A phenylalanine on one of the target's helices lay at the heart of this site, with several side chains of the antibody gathered around it. The target was a DUF2573 family protein from Bacillaceae, and the binder an antibody Fv. All structures and changes in binding described here were computed, and none was measured.

Target sequence: MDEFEQEFERFVQKYAELLTGDSSTEVLRKVKLFSLYSHISKTMPDLAKHWMADNPDAKLQIKQIFDELQTLNREHKQKDQS

Starting Fv: VH: QVQLVQSGAEVKKPGSSVKVSCKASGYSDIFYQDHWVRQAPGQGLEWIGYIVPVIDMTEYNQKFKDKATITADESTNTAYMELSSLRSEDTAVYYCARGNQWIEYWGQGTLVTVSS VL: DIQMTQSPSTLSASVGDRVTITCSASSSTSNIHWYQQKPGKAPKLLIYTISNLQSGVPARFSGSGSGTEFTLTISSLQPDDFATYYCHQGNLLSSTFGQGTKVEVK

Co-folded model of the target and the binder:
């Protein structure tokens, strides 16, 4: 991984930490997956729908990631409020 | 902190359709679901479905799958529900609501009256 | 699909009474929430995820339960608490409300 890619990875890691309050590589992976899927679903909705139809478990998996990130985000905001 | 403002009351004839809008304002998280819930006169709350706008993903109560179509326009922070083939039993107050698996914010409700 | 059954359908009570409303789920769940609704108003969240009190909700409200049986308790009923109460189960695939419990003046 070159220097630019390392710096971008740190940028993405900071984004995930500010969003969730969690610095684990598992949560970082989920933030990346969710963010990329969100972008694809808006910019290439037919691709996203076709992929979802070919992968029937994917809908549930994407929703589980969404729910986990939402929970982490809410809990993080609560901890930041004294 | 989020406010949900719905479009105004509608009077419709049987067999027609209606599209109710729900505009959100204020600070909002990127992780949200927009729900639609109806309440017929003197009756309880009945969940219609939700959309997760950021991933363009919907779920419907099976009862409403052929009746309701939920969409959203994230650029205007507005959700929509279209009801087709209206019948008198579709007369109800329709709420939009925002949250996650539980609902934190509710719109003021939109009365849809279906009469001949 | 989880079915929600509330009891009682109607409850007559006096100010100061301890009020308990029960919600039964057709299968085990932990995603149970409670709402209050007054006539002509939208519902208002009271309790989320069985027992978590929503901000701004008075401490006399509490929730409990596990498995398939859940309760909303008002420790000392106040005049502002005469309303209809709904339990709600929400998961990733569906959402279901109980039929409601009207708490009215005795």
């Amino acid at each position: 991984m070159d220097e630019f890619e390392q710096e971008f990875e740190r940028f993405v890691q900071k984004y995930a930490e500010l969003l969730t309050g969690d610095s684990s590589t598992e949560v970082l992976r989920k933030v990346k997956l969710f963010s990329l899927y969100s972008h694809i679903s808006k910019t290439m909705p037919d691709l996203a729908k076709h992929w979802m139809a070919d992968n029937p478990d994917a809908k549930l998996q994407i929703k589980q990631i969404f729910d986990e990130l939402q929970t982490l985000n809410r809990e993080h905001k609560q901890k930041d409020q004294s | 902190q989020v406010q949900l403002v719905q479009s105004g009351a509608e009077v419709k004839k049987p067999g027609s359709s209606v599209k109710v809008s729900c505009k959100a304002s204020g600070y909002s998280d990127i992780f949200y679901q927009d729900h639609w819930v109806r309440q017929a006169p003197g009756q309880g709350l009945e969940w219609i479905g939700y959309i997760v706008p950021v991933i363009d993903m919907t779920e419907y109560n099976q009862k409403f799958k052929d009746k309701a179509t939920i969409t959203a326009d994230e650029s205007t922070n507005t959700a929509y529900m279209e009801l087709s083939s209206l019948r008198s039993e579709d007369t109800a107050v329709y709420y939009c609501a925002r949250g996650n698996q539980w609902i934190e914010y509710w719109g003021q409700g939109t009365l849809v009256t279906v009469s001949s | 699909d989880i079915q929600m059954t509330q009891s009682p359908s109607t409850l007559s009570a006096s100010v100061g009474d301890r009020v308990t409303i029960t919600c039964s789920a057709s299968s085990s769940t932990s995603n149970i929430h409670w709402y209050q609704q007054k006539p002509g108003k939208a519902p208002k969240l009271l309790i989320y995820t069985i027992s978590n009190l929503q901000s701004g909700v008075p401490a006399r409200f509490s929730g409990s339960g596990s498995g398939t049986e859940f309760t909303l308790t008002i420790s000392s009923l106040q005049p502002d608490d005469f309303a209809t109460y709904y339990c709600h189960q929400g998961n990733l695939l569906s959402s279901t409300f109980g039929q409601g419990t009207k708490v009215e003046v005795k």

Binder residues carry H: or L: for the heavy or light chain, numbered sequentially along each, and target residues carry no prefix.

The central phenylalanine, Phe66, formed a hydrophobic patch with Leu19, Phe34, Tyr37, Ile62 and Leu69, covered by CDR-H1 and CDR-H2. CDR-H3 and CDR-L3 met a polar stretch from Lys63 to Arg74, while acidic heavy-chain residues paired with the surrounding lysines. Each trial was compared with the template, meaning the best design so far.

## Trial 1: H:Ile55Thr

H:Ile55, in CDR-H2, packed against Phe34, Tyr37 and Ser38. Threonine here was expected to hurt binding badly. It kept those neighbours and made a backbone hydrogen bond to Ser41, but other contacts rearranged: H:Val54 lost its bond to Ser38, and H:Glu59 its salt bridge to Lys63. A shorter, more polar side chain probably covered the aromatic patch poorly. The template kept isoleucine.

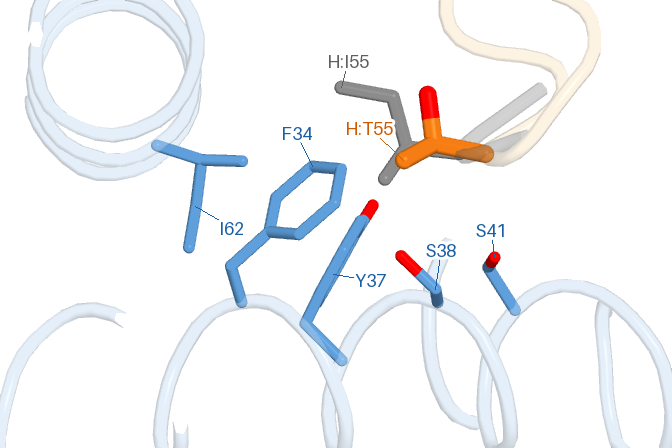
H:Ile55Thr beside Phe34, Tyr37, Ser38, Ser41 and Ile62, with the old side chain gray, the new one orange and target residues blue. The close-ups each come from a single predicted structure, whose polar contacts are dashed; the text goes by what most predictions agree on, which may be fewer bonds.

## Trial 2: H:Ile103Leu

H:Ile103, in CDR-H3, had no steady contact with the target. Swapping it for leucine made no real difference to predicted binding, and the template stood. Leucine also stayed clear of the target, which probably left little to gain or lose.

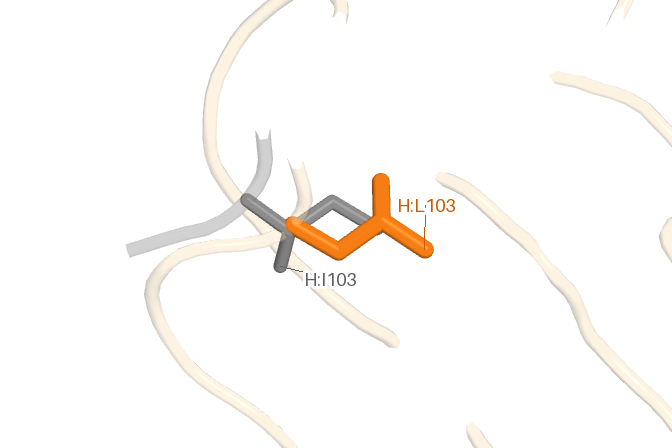
H:Ile103Leu, with no target residue close enough to draw.

## Trial 3: H:Asn100Gln

H:Asn100, also in CDR-H3, rested against Gln70. Lengthening it to glutamine was expected to help, and this design became the template.

Glutamine retained Gln70 and hydrogen-bonded to Thr71 and Arg74. Elsewhere, Lys63 exchanged its contacts with H:Glu59 for ones with H:Gln33 and H:Val52, and H:Ile55 reached Phe66. The likely advantage was the extra methylene, which let the side chain engage more of the helix.

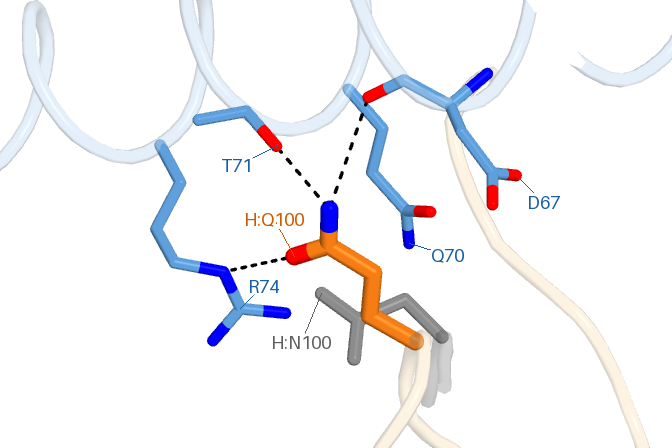
H:Asn100Gln with Asp67, Gln70, Thr71 and Arg74.

## Trial 4: H:Asp29Ser

In CDR-H1, H:Asp29 formed a salt bridge with Lys77. With serine in its place, predicted binding was about the same, so aspartate stayed. Serine hydrogen-bonded to Asn73 instead. Salt bridges at the rim of an interface compete with water, and this one may have been worth little.

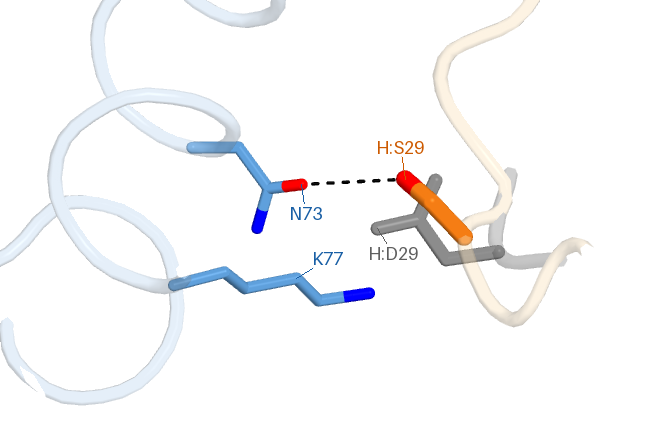
H:Asp29Ser near Asn73 and Lys77.

## Trial 5: L:Leu92Ser

L:Leu92, in CDR-L3, lay against Leu60, Lys63, Gln64 and Asp67, with a backbone hydrogen bond to Lys63. The substitution to serine was expected to help and was carried forward.

Serine gave up Leu60 and Gln64, kept its hold on Lys63 and hydrogen-bonded to Asp67, against which H:Gln101 now packed as well. A small hydroxyl probably suited that carboxylate better than a bulky hydrocarbon, which could shield the charge from water without offering it a partner.

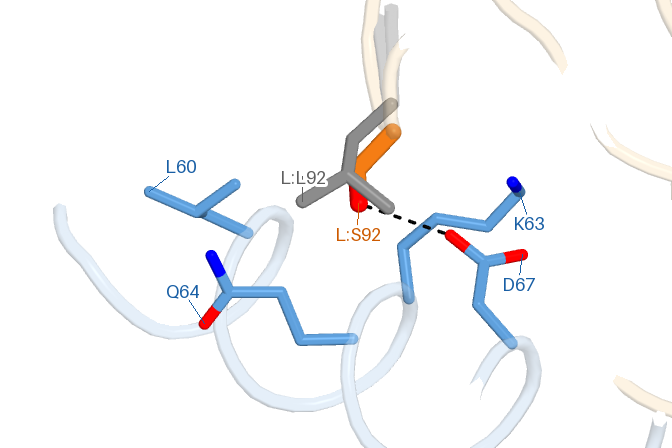
L:Leu92Ser with Leu60, Lys63, Gln64 and Asp67.

## Trial 6: H:Asp29Ser

The same serine substitution was made on the new template, where H:Asp29 still paired with Lys77. Again it was expected neither to help nor to hurt, and was left out. The hydrogen bond to Asn73 reappeared, apparently a fair exchange for the salt bridge.

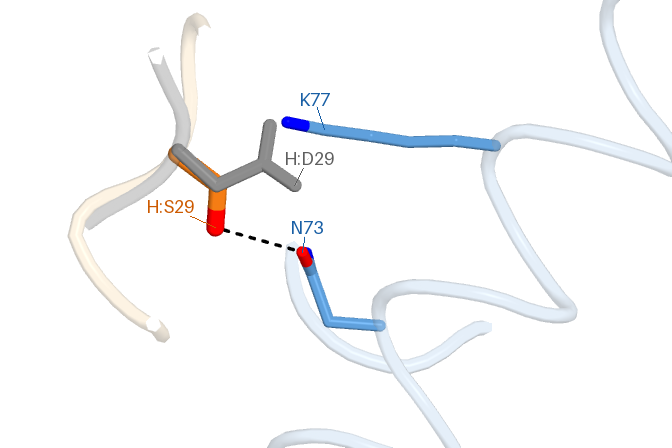
H:Asp29Ser alongside Asn73 and Lys77.

## Trial 7: H:Tyr27Arg and L:Tyr48Arg

H:Tyr27 in CDR-H1 grazed Lys77, and L:Tyr48 in the framework brushed Arg74. Turning both into arginine left predicted binding essentially level, and neither was kept. H:Arg27 only skimmed Gln81, while L:Arg48 found no steady partner. Both positions seemed too peripheral to matter much.

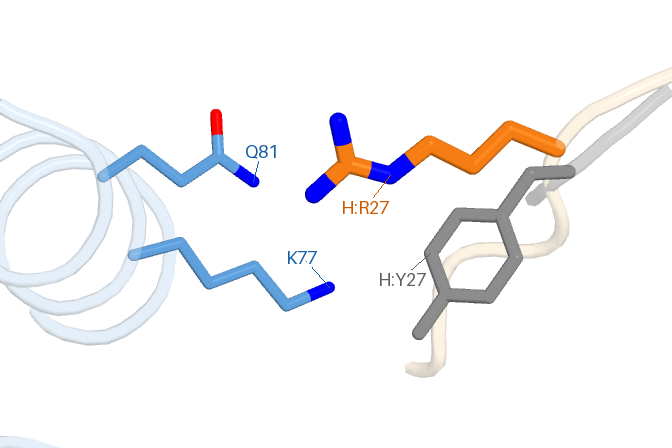
H:Tyr27Arg with Lys77 and Gln81.

## Trial 8: H:Tyr27Phe and H:Tyr32Phe

This pair removed the hydroxyls from H:Tyr27, at the fringe by Lys77, and H:Tyr32, in light contact with Phe66 and Gln70. No appreciable change in binding was predicted, and the template kept its tyrosines. H:Phe27 had no lasting contact and H:Phe32 remained as marginal as before, suggesting that the hydroxyls contributed little.

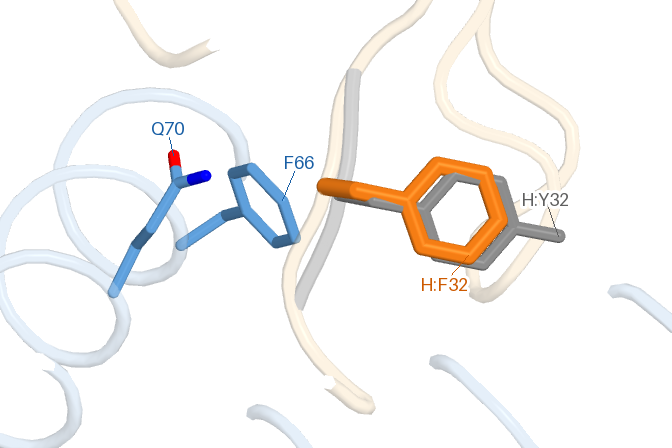
H:Tyr32Phe next to Phe66 and Gln70.

## Trial 9: H:Asp29Glu and H:Thr58Ile

H:Asp29 paired with Lys77, and H:Thr58 in CDR-H2 hydrogen-bonded to Lys59 through its backbone. Together, glutamate and isoleucine were expected to have little effect, and were not adopted. Both interactions survived, understandably, since glutamate keeps the charge and a backbone bond needs no particular side chain. Hydrogen bonds shifted around Asp67, Gln70 and Arg74 with no net benefit.

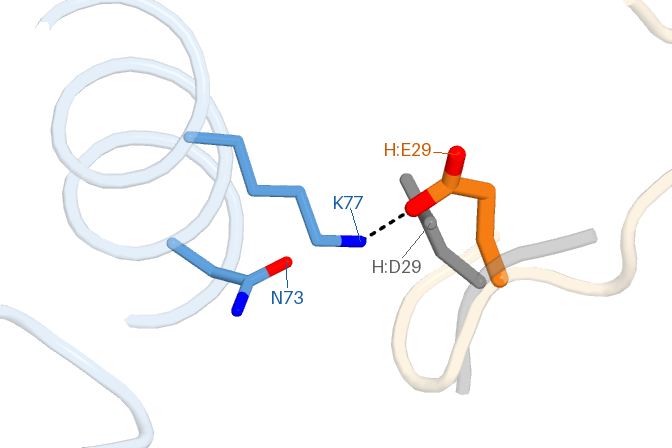
H:Asp29Glu near Asn73 and Lys77.

## Trial 10: H:Asp29His and L:Ser92Leu

Histidine replaced the aspartate that paired with Lys77, and leucine returned in place of the serine bonded to Lys63 and Asp67. The combination was expected to hurt severely and was discarded.

H:His29 merely packed against Lys77. L:Leu92 touched Lys63 and Asp67 without hydrogen bonds, and H:Gln101 lost its packing on Asp67. Since leucine had already compared poorly with serine in trial 5, it probably accounted for part of the loss, but the histidine's share was unknown.

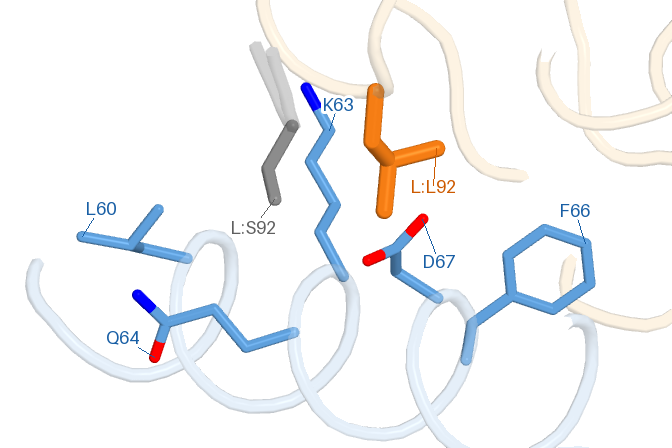
L:Ser92Leu with Leu60, Lys63, Gln64, Phe66 and Asp67.

## Trial 11: H:Glu59Phe

H:Glu59, in CDR-H2, made a salt bridge with the target's Lys59. Phenylalanine was expected to hurt, so glutamate remained.

The ring lay against Lys59 and Lys63, and some contacts appeared elsewhere, but the backbone bonds from H:Gly99 to Gln70 and from L:Ser92 to Lys63 disappeared. An aromatic ring can pack on a lysine's hydrocarbon stem, yet here that apparently failed to repay the lost charge pairing and the disturbance to other loops.

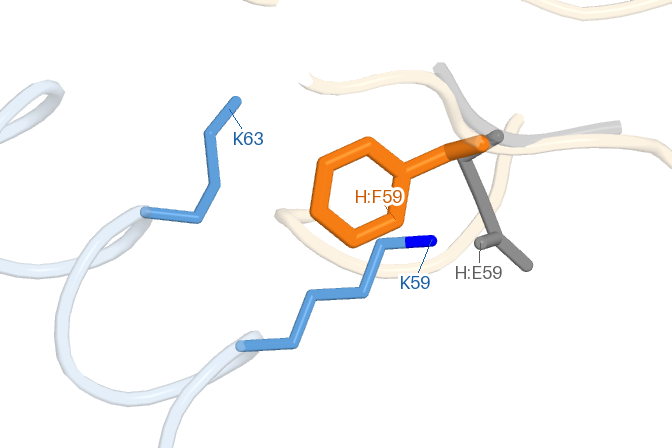
H:Glu59Phe beside the target's Lys59 and Lys63.

## Trial 12: H:Asp29Ser and H:Gln100Phe

Serine again replaced the partner of Lys77, while phenylalanine replaced H:Gln100, which packed on Gln70 and hydrogen-bonded to Thr71. Predicted binding hardly moved, and the template was unchanged.

H:Ser29 only brushed Asn73 and Lys77, and H:Phe100 lay against Gln70 and Arg74. As the serine alone had been neutral, the ring seemed a fair substitute for glutamine. Reach may therefore have mattered more at H:100 than any particular hydrogen bond.

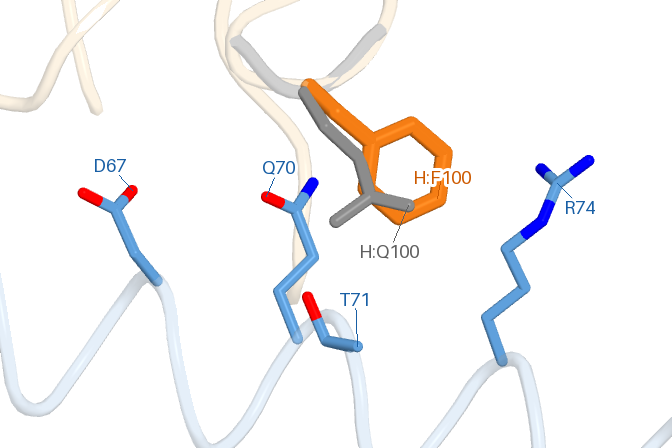
H:Gln100Phe with Asp67, Gln70, Thr71 and Arg74.

## Trial 13: H:Met57Tyr

H:Met57, in CDR-H2, nestled among Lys59, Ile62 and Lys63. Tyrosine was expected to hurt a great deal and was rejected.

It still touched the lysines but lost Ile62. Although H:Tyr50 gained a hydrogen bond to Lys63, L:Ser92 lost its hold on that residue and H:Gln101 its packing on Asp67. Flexible methionine could probably thread between the lysines to Ile62 where a rigid ring could not.

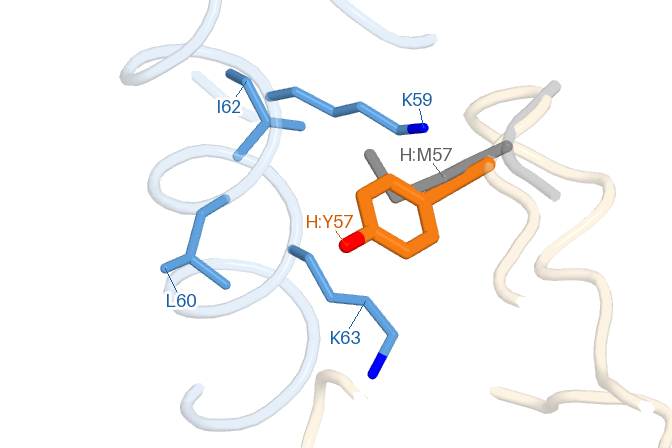
H:Met57Tyr with Lys59, Leu60, Ile62 and Lys63.

## Trial 14: L:Gln54Asn

L:Gln54, in CDR-L2, made only glancing contact with Arg74. Shortening it to asparagine was neutral for predicted binding and was not taken up. The contact vanished, and had presumably been worth little.

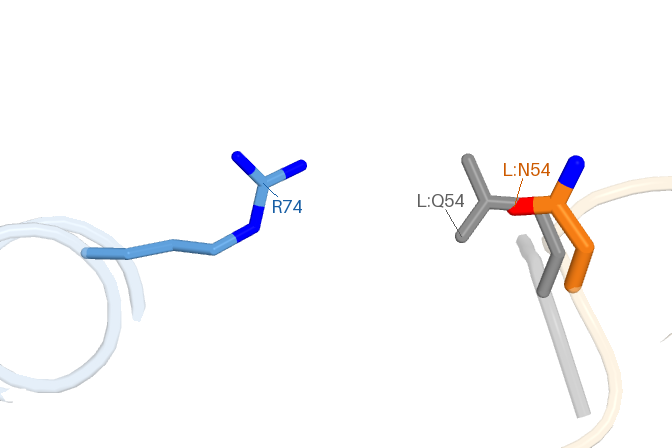
L:Gln54Asn near Arg74.

## Trial 15: H:Ile55Val

In this template H:Ile55 touched Phe34, Tyr37, Ser38 and Phe66. Trimming it to valine was expected to hurt, and isoleucine stayed. Valine no longer reached Phe66, though it kept the other neighbours. Since valine is still hydrophobic, the result suggested that length mattered here as well as polarity.

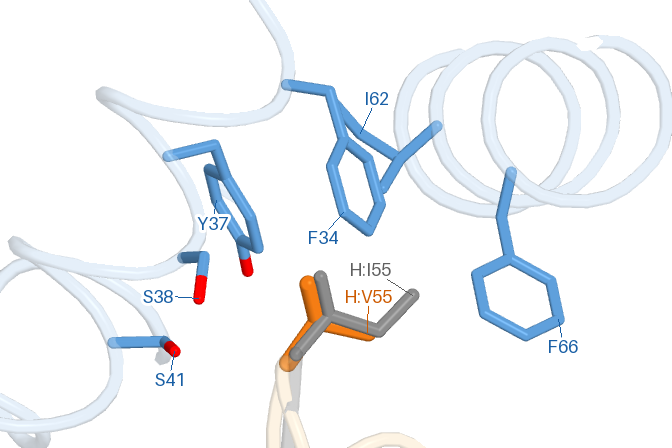
H:Ile55Val among Phe34, Tyr37, Ser38, Ser41, Ile62 and Phe66.

## Trial 16: H:Asp29Asn and H:Asp56Arg

H:Asp29 held its salt bridge to Lys77, while H:Asp56 in CDR-H2 hovered at the edge of Ser41, Pro45 and Lys49. Asparagine and arginine together were expected to help, and both entered the template.

H:Asn29 hydrogen-bonded to Asn73, H:Arg56 packed on Ser41 and Lys42, and H:Ile30 gained contact with Phe34. Serine at H:29 had made the same bond without benefit, which hinted at the arginine's long side chain, but neither substitution was tested alone. Charge pairing did not explain the gain, as the arginine lay beside a lysine.

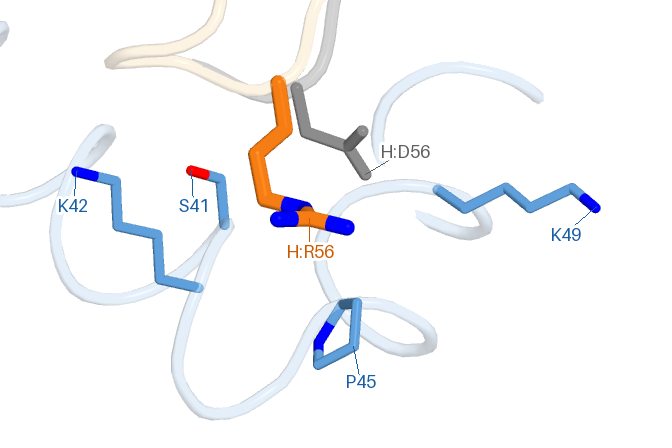
H:Asp56Arg with Ser41, Lys42, Pro45 and Lys49.

## Trial 17: H:Ile55Leu

H:Ile55, still against Phe34, Tyr37, Ser38 and Phe66, was changed to its isomer leucine. Binding was predicted to be much the same, and the template retained isoleucine. Leucine kept all those neighbours, added Ile62 and made a backbone hydrogen bond to Ser41. With the threonine and valine results, this suggested that sufficient hydrophobic bulk mattered more than branching.

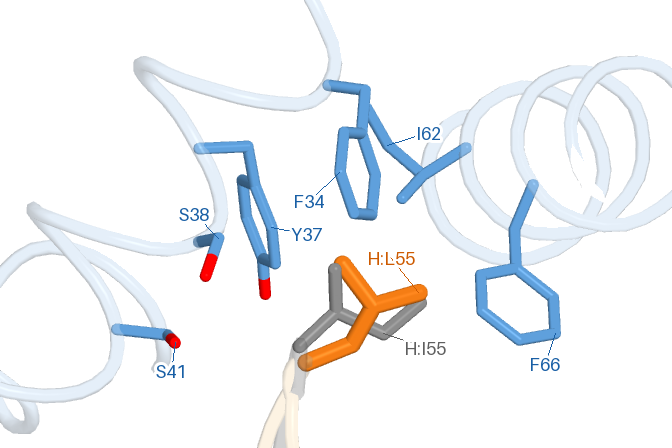
H:Ile55Leu among Phe34, Tyr37, Ser38, Ser41, Ile62 and Phe66.

## The final design

The best design came from trial 16 and carried H:Asp29Asn, H:Asp56Arg, H:Asn100Gln and L:Leu92Ser. It was predicted to bind far better than the starting Fv, with a confidently modelled interface.

Final Fv: VH: QVQLVQSGAEVKKPGSSVKVSCKASGYSNIFYQDHWVRQAPGQGLEWIGYIVPVIRMTEYNQKFKDKATITADESTNTAYMELSSLRSEDTAVYYCARGQQWIEYWGQGTLVTVSS VL: DIQMTQSPSTLSASVGDRVTITCSASSSTSNIHWYQQKPGKAPKLLIYTISNLQSGVPARFSGSGSGTEFTLTISSLQPDDFATYYCHQGNSLSSTFGQGTKVEVK

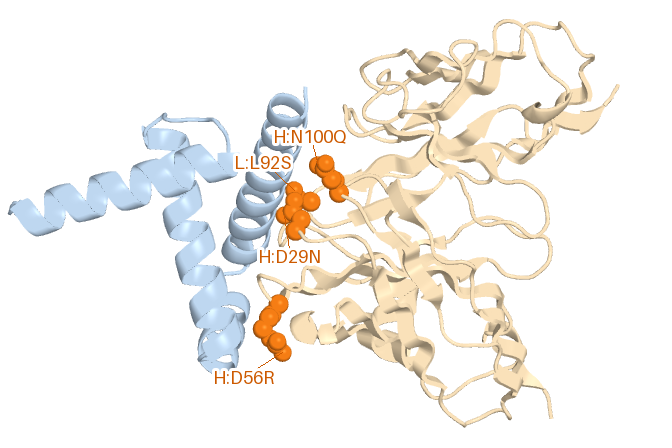
The final complex, with the target pale blue, the binder pale orange and side chains that differ from the start as orange spheres.

## What the target wants

The predictions favored thorough hydrophobic cover of the patch around Phe34 and Phe66. H:Phe31, H:Val52 and H:Val54 supplied much of it, though they were never varied. Beside them, H:55 called for isoleucine or leucine, and H:57 for a flexible methionine reaching Ile62.

Along the polar stretch, they favored serine at L:92 facing Asp67, glutamate at H:59 paired with Lys59, and a side chain longer than asparagine at H:100, either glutamine or apparently phenylalanine. At the rim, arginine at H:56 was favored in company with asparagine at H:29, and the salt bridge to Lys77 appeared dispensable. The fringe substitutions at H:27, H:32, H:103, L:48 and L:54 offered nothing.

The changes to avoid, by these predictions, were a shorter or polar side chain at H:55, tyrosine at H:57, phenylalanine at H:59 and leucine against Asp67 at L:92.